Mutating an antibody Fv against the Clp protease adapter ClpS

The target, ATP-dependent Clp protease adapter protein ClpS: MVMVVNTSSPSPGGAAVIEKQSERVRKRSPRYKVLLHNDPVNTMEYVVTTLQQVVPQLSEQDAMAVMLEAHNTGVGLVIVCDLEPAEFYCETLKAKGLTSTLEPES

The starting antibody: VH: EVQLVQSGAEVKKPGSSVKVSCKASGGNFHLSIISWVRQAPGQGLEWMGGIIIVLDTTNYAQKFQGRVTITADESTSTAYMELSSLRSEDTAVYYCARPGGSQYALEIWGQGTLVTVSS VL: NFMLTQPHSVSESPGKTVTISCTRSSGSISGDNVYWYQQRPGSAPTTVIYDGTNRPSGVPDRFSGSIDSSSNSASLTISGLKTEDEADYYCQSTDDSSKIYVFGGGTKLTVL

The site lay mostly on target helices. Heavy Leu31, Ile33, Ile52, Val54, Leu55 and Pro99 covered a patch around target Met44 and Met64, while heavy Tyr104 reached target His71. Antibody residues are labelled heavy or light and numbered sequentially along each chain. All structures were modeled rather than measured, so every effect on binding is a prediction.

Round 1 changed light Asp32 to Tyr and light Ser98 to Phe, and was computed to be favorable. Light position 32 lost its hydrogen bond to target Asn38, but the new Phe rested against target Asn72, which Ser had only grazed. Hydrogen bonds also appeared from heavy Ser102 to the target Pro40 backbone and from light Tyr35 to target His71. This became the working design.

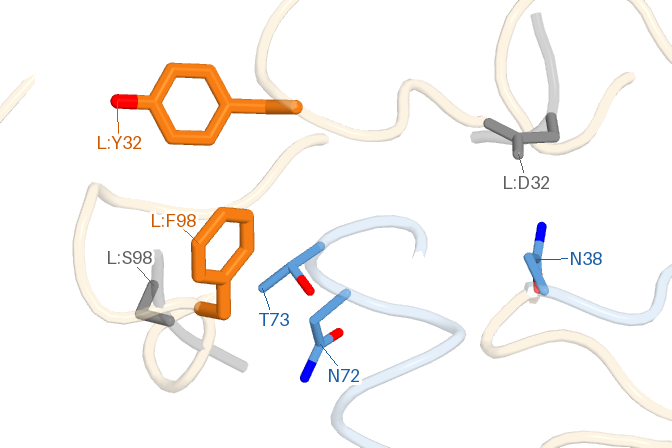
Light Ser98 to Phe and Asp32 to Tyr, with old side chains gray, new ones orange, and target Asn38, Asn72 and Thr73 blue. Only one of the repeated predictions is pictured each time, with dashes for its possible hydrogen bonds; a bond that most other predictions lack is treated as absent in the text.

In round 2, heavy Pro99 to Trp and heavy Ser102 to Phe were expected to make little difference. Trp lay against target His71 instead of Met44, while Phe lost the serine's hydrogen bonds to the backbone of target Pro40 and Val41. Gains and losses may have cancelled, and the working design stood.

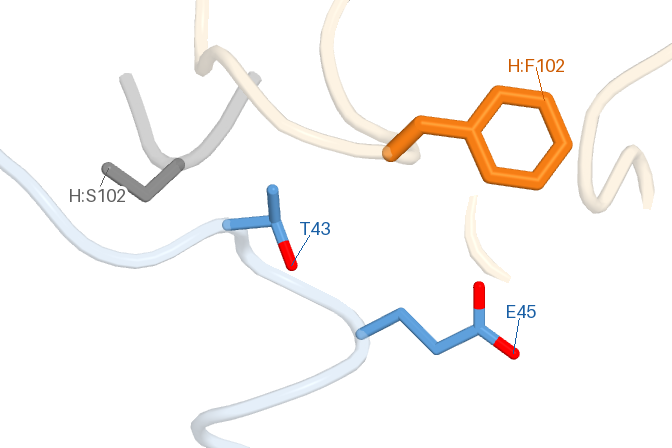
Heavy Ser102 to Phe, overlaid in the new pose, near target Thr43 and Glu45.

Round 3, heavy Ser102 to Ala with light Asn33 to Ile, was computed to be about neutral. Ala, lacking a hydroxyl, bonded backbone to backbone with target Asn42, and Ile traded hydrogen bonds to target His71 for packing. Those polar contacts seemed replaceable, but neither mutation was kept.

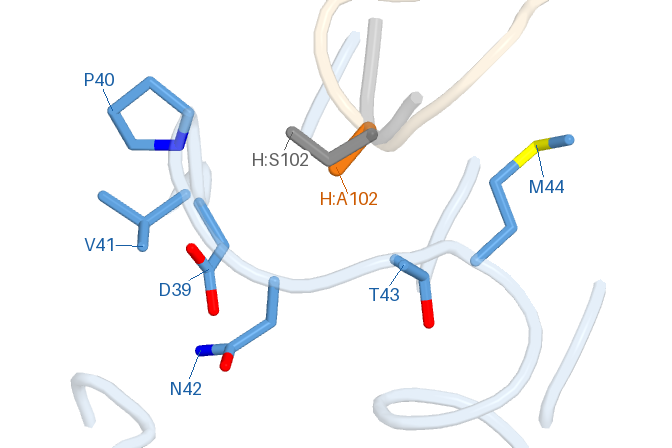
Heavy Ser102 to Ala beside target Asp39 through Met44.

Heavy Val54 to Ala and light Phe98 to Leu, in round 4, were expected to hurt greatly. Val had fitted against target Glu60, Gln61 and Met64, and Phe against target Asn72. Smaller side chains might cover these poorly, though the variant could not be placed reliably enough to tell.

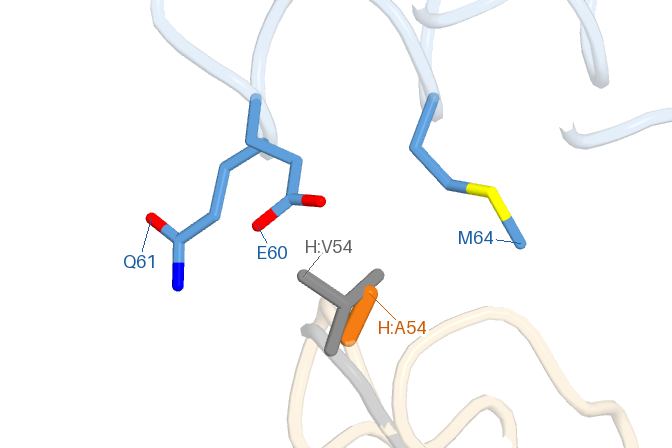
Heavy Val54 to Ala beside target Glu60, Gln61 and Met64.

Round 5 combined heavy Leu31 to Val with light Tyr35 to Arg, giving what was expected to be a much weaker binder. Its position on the target was uncertain. Shortening Leu plausibly cost packing on target Glu45, Val48 and Glu60, and Arg may have been a poor replacement beside target His71.

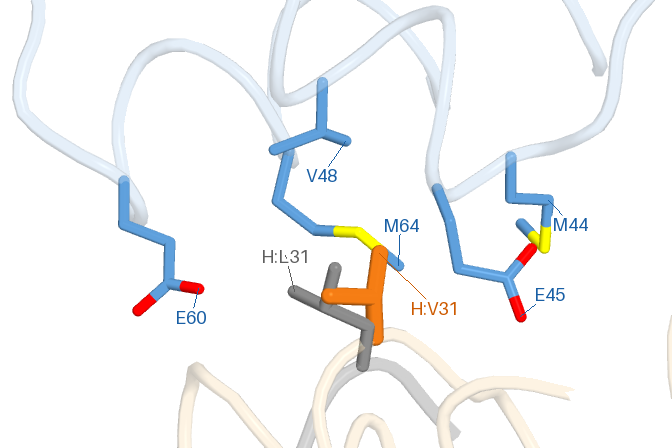
Heavy Leu31 to Val among target Met44, Glu45, Val48 and Glu60.

In round 6, light Asp51 to Arg and light Phe98 to Ser were computed to be strongly unfavorable. Arg reached target Pro40, but a backbone hydrogen bond replaced the ring's packing on target Asn72. Both hydrogen bonds gained in round 1 vanished, suggesting that Phe had supported them indirectly.

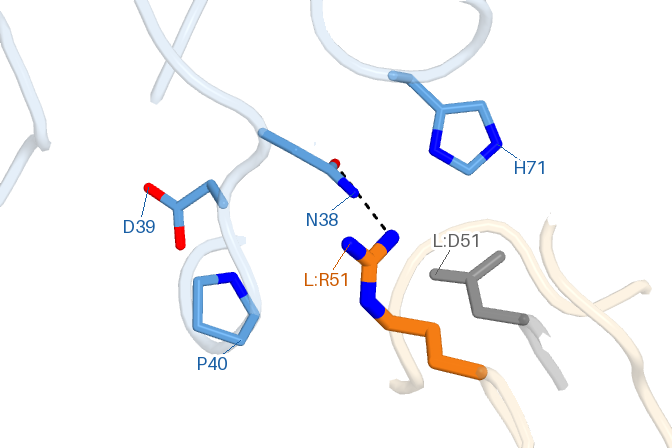
Light Asp51 to Arg near target Asn38, Asp39, Pro40 and His71.

Round 7 took heavy Gly101 to Lys and heavy Ser102 to Leu, which was expected to hurt. Lys only brushed target Val41 and Thr43, and Leu kept none of the serine's contacts. A new hydrogen bond from heavy Gln103 to the target Asn42 backbone apparently did not compensate.

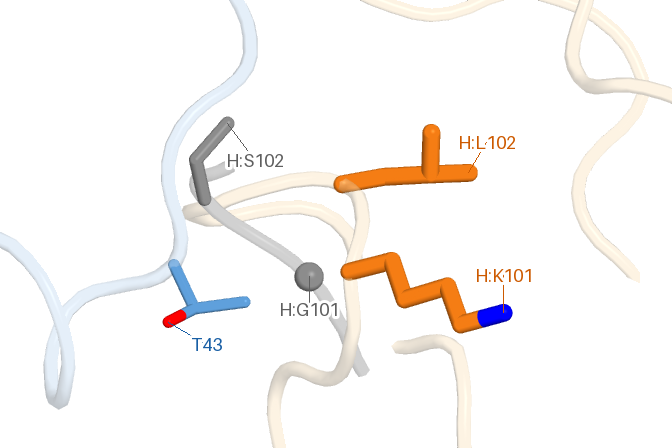
Heavy Gly101 to Lys and Ser102 to Leu, overlaid in the new pose, near target Thr43.

With heavy Val54 to His and heavy Ser102 to Tyr, the round 8 variant was expected to be a far weaker binder. No dependable complex emerged. Rings in place of small side chains may have crowded target Gln61 and Met64 or the target loop at Val41.

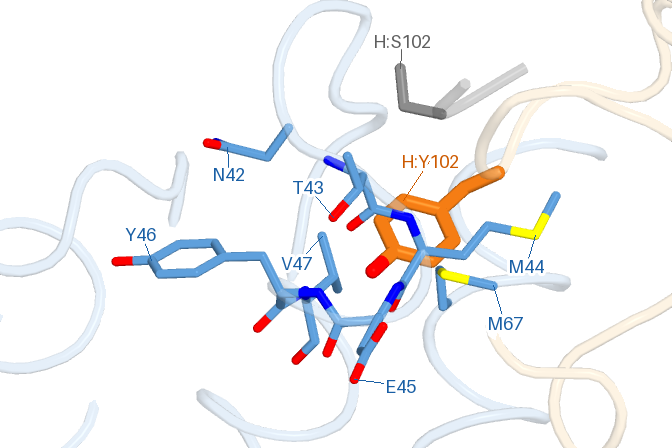
Heavy Ser102 to Tyr, laid onto the earlier pose, near target Asn42 through Val47 and Met67.

Round 9, heavy Tyr104 to Arg plus light Tyr35 to Phe, was computed to be highly unfavorable. Arg left target Leu68 and His71 for Val41, and Phe lacked the hydroxyl that had bonded to target His71. The antibody shifted, gaining a salt bridge from heavy Arg98 to target Glu45 but pulling heavy Pro99 off target Met44.

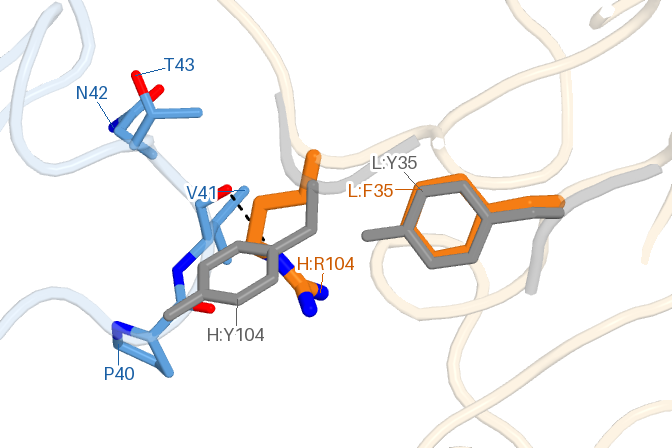
Heavy Tyr104 to Arg and light Tyr35 to Phe, overlaid in the new pose, near target Pro40 through Thr43.

Heavy Val54 to Arg and heavy Ser102 to Asp followed in round 10 and were expected to hurt badly. Without a trustworthy pose the cause stayed open, although a long, charged side chain probably fitted poorly where Val had met target Met64.

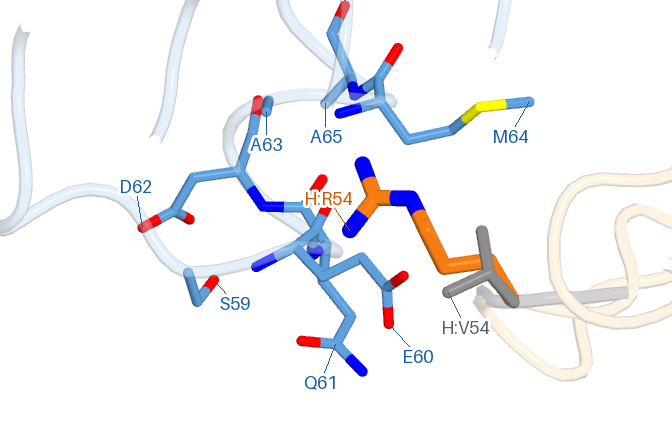
Heavy Val54 to Arg, laid onto the earlier pose, along target Ser59 through Ala65.

Round 11 changed heavy Ser102 to Glu and heavy Gln103 to Pro, and the result was expected to be a stronger binder. Glu made only glancing contacts, but Pro settled against target Met67, Leu68 and His71, a largely nonpolar surface that likely suited its ring. Gln had merely skimmed target Met44. Heavy Gly101 and Tyr104 gained hydrogen bonds to target Met44 and Asn72 respectively, while light Tyr35 lost its bond to target His71. Both mutations joined the working design.

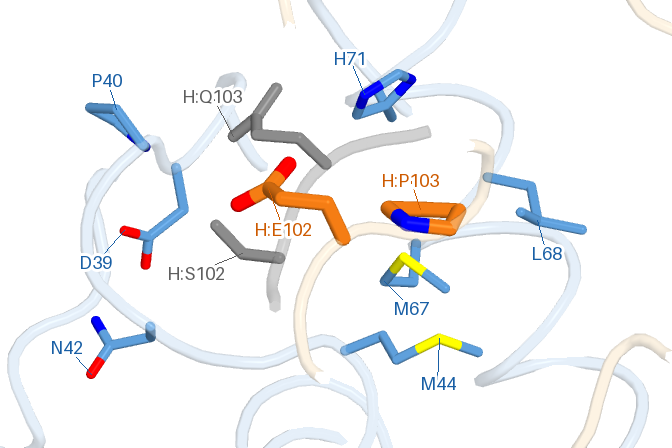
Heavy Ser102 to Glu and Gln103 to Pro near target Pro40, Met44, Met67, Leu68 and His71.

In round 12, heavy Leu55 to Asp and heavy Pro99 to Arg were computed to be very unfavorable. The variant found no convincing placement. Leu had covered target Gln61 and Met64, and Pro target Met44, so burying charges against the methionines was a plausible cost.

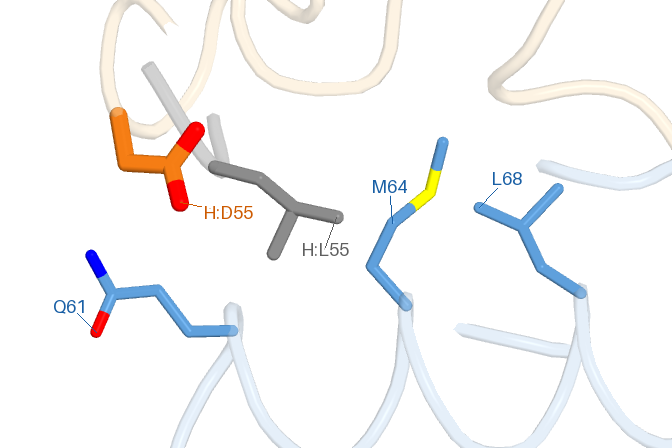
Heavy Leu55 to Asp, laid onto the earlier pose, near target Gln61, Met64 and Leu68.

Round 13 paired heavy Leu55 to Val with heavy Gly100 to Ile and was expected to yield a weaker binder. The shorter Val still touched target Gln61 but lost Met64. Ile met target Thr43 and took over the backbone bond from heavy Gly101 to target Met44. The lost methionine packing may have outweighed the added contacts.

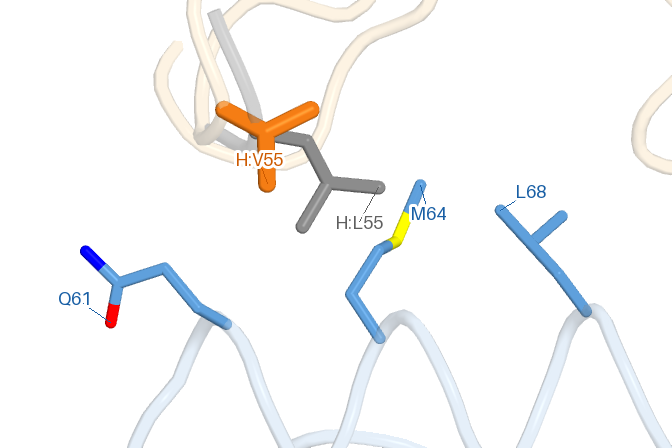
Heavy Leu55 to Val beside target Gln61, Met64 and Leu68.

Heavy His30 to Arg and heavy Glu102 to Thr, in round 14, were expected to help. Arg turned a hydrogen bond with target Glu60 into a salt bridge. Thr made little contact but removed a negative charge near target Asp39, and heavy Pro103 now also reached target Met44. Either mutation could have been responsible, and both entered the working design.

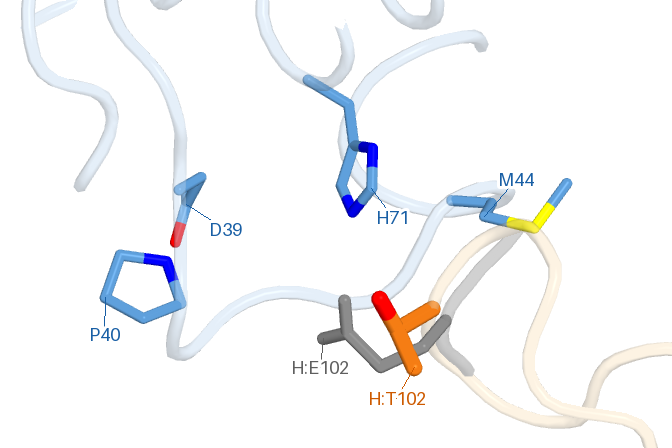
Heavy Glu102 to Thr near target Asp39, Pro40, Met44 and His71.

Round 15 changed heavy Thr102 to Val and heavy Pro103 to Leu, and was computed to be strongly unfavorable. Neither new residue held a lasting contact, and heavy Ile33 came off target Met44. Since Leu is also nonpolar, proline's shape and rigidity may have been what mattered.

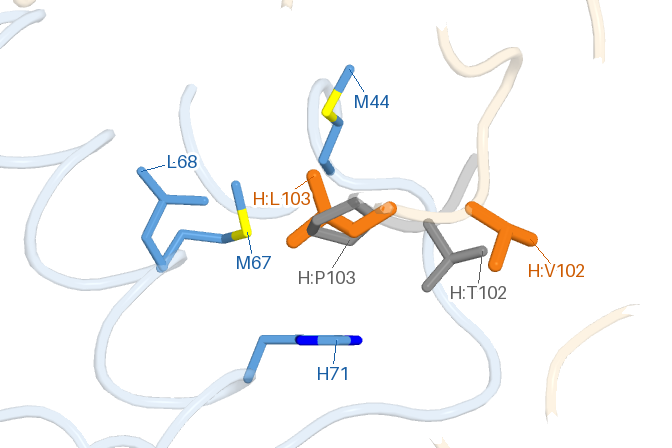
Heavy Thr102 to Val and Pro103 to Leu near target Met44, Met67, Leu68 and His71.

The best design overall was that of round 14, expected to be a much stronger binder than the start. It carried heavy Arg30, Thr102 and Pro103 with light Tyr32 and Phe98.

Its sequence: VH: EVQLVQSGAEVKKPGSSVKVSCKASGGNFRLSIISWVRQAPGQGLEWMGGIIIVLDTTNYAQKFQGRVTITADESTSTAYMELSSLRSEDTAVYYCARPGGTPYALEIWGQGTLVTVSS VL: NFMLTQPHSVSESPGKTVTISCTRSSGSISGYNVYWYQQRPGSAPTTVIYDGTNRPSGVPDRFSGSIDSSSNSASLTISGLKTEDEADYYCQSTDDSFKIYVFGGGTKLTVL

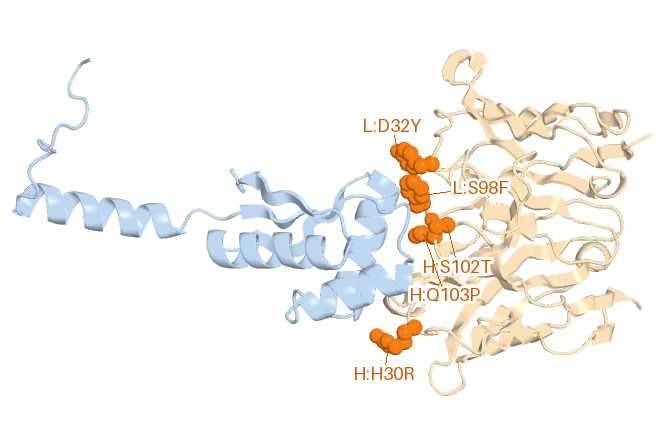
The final complex, with the target pale blue, the antibody pale orange and side chains differing from the start as orange spheres.

The predictions favored nonpolar cover around target Met44 and Met64 from heavy Leu31, Ile33, Val54, Leu55 and Pro99, with compact heavy Pro103 against target Met67 and Leu68. They also favored aromatic rings at heavy 104 and light 98 beside target Asn72, a positive charge at heavy 30 facing target Glu60, and hydrogen bonds from heavy Gly101 to target Met44 and light Asp51 to target His71. Because mutations came in pairs, each preference remained an inference. On that evidence, the changes to avoid were shrinking or charging the packing residues, enlarging heavy Val54 and giving up heavy Pro103.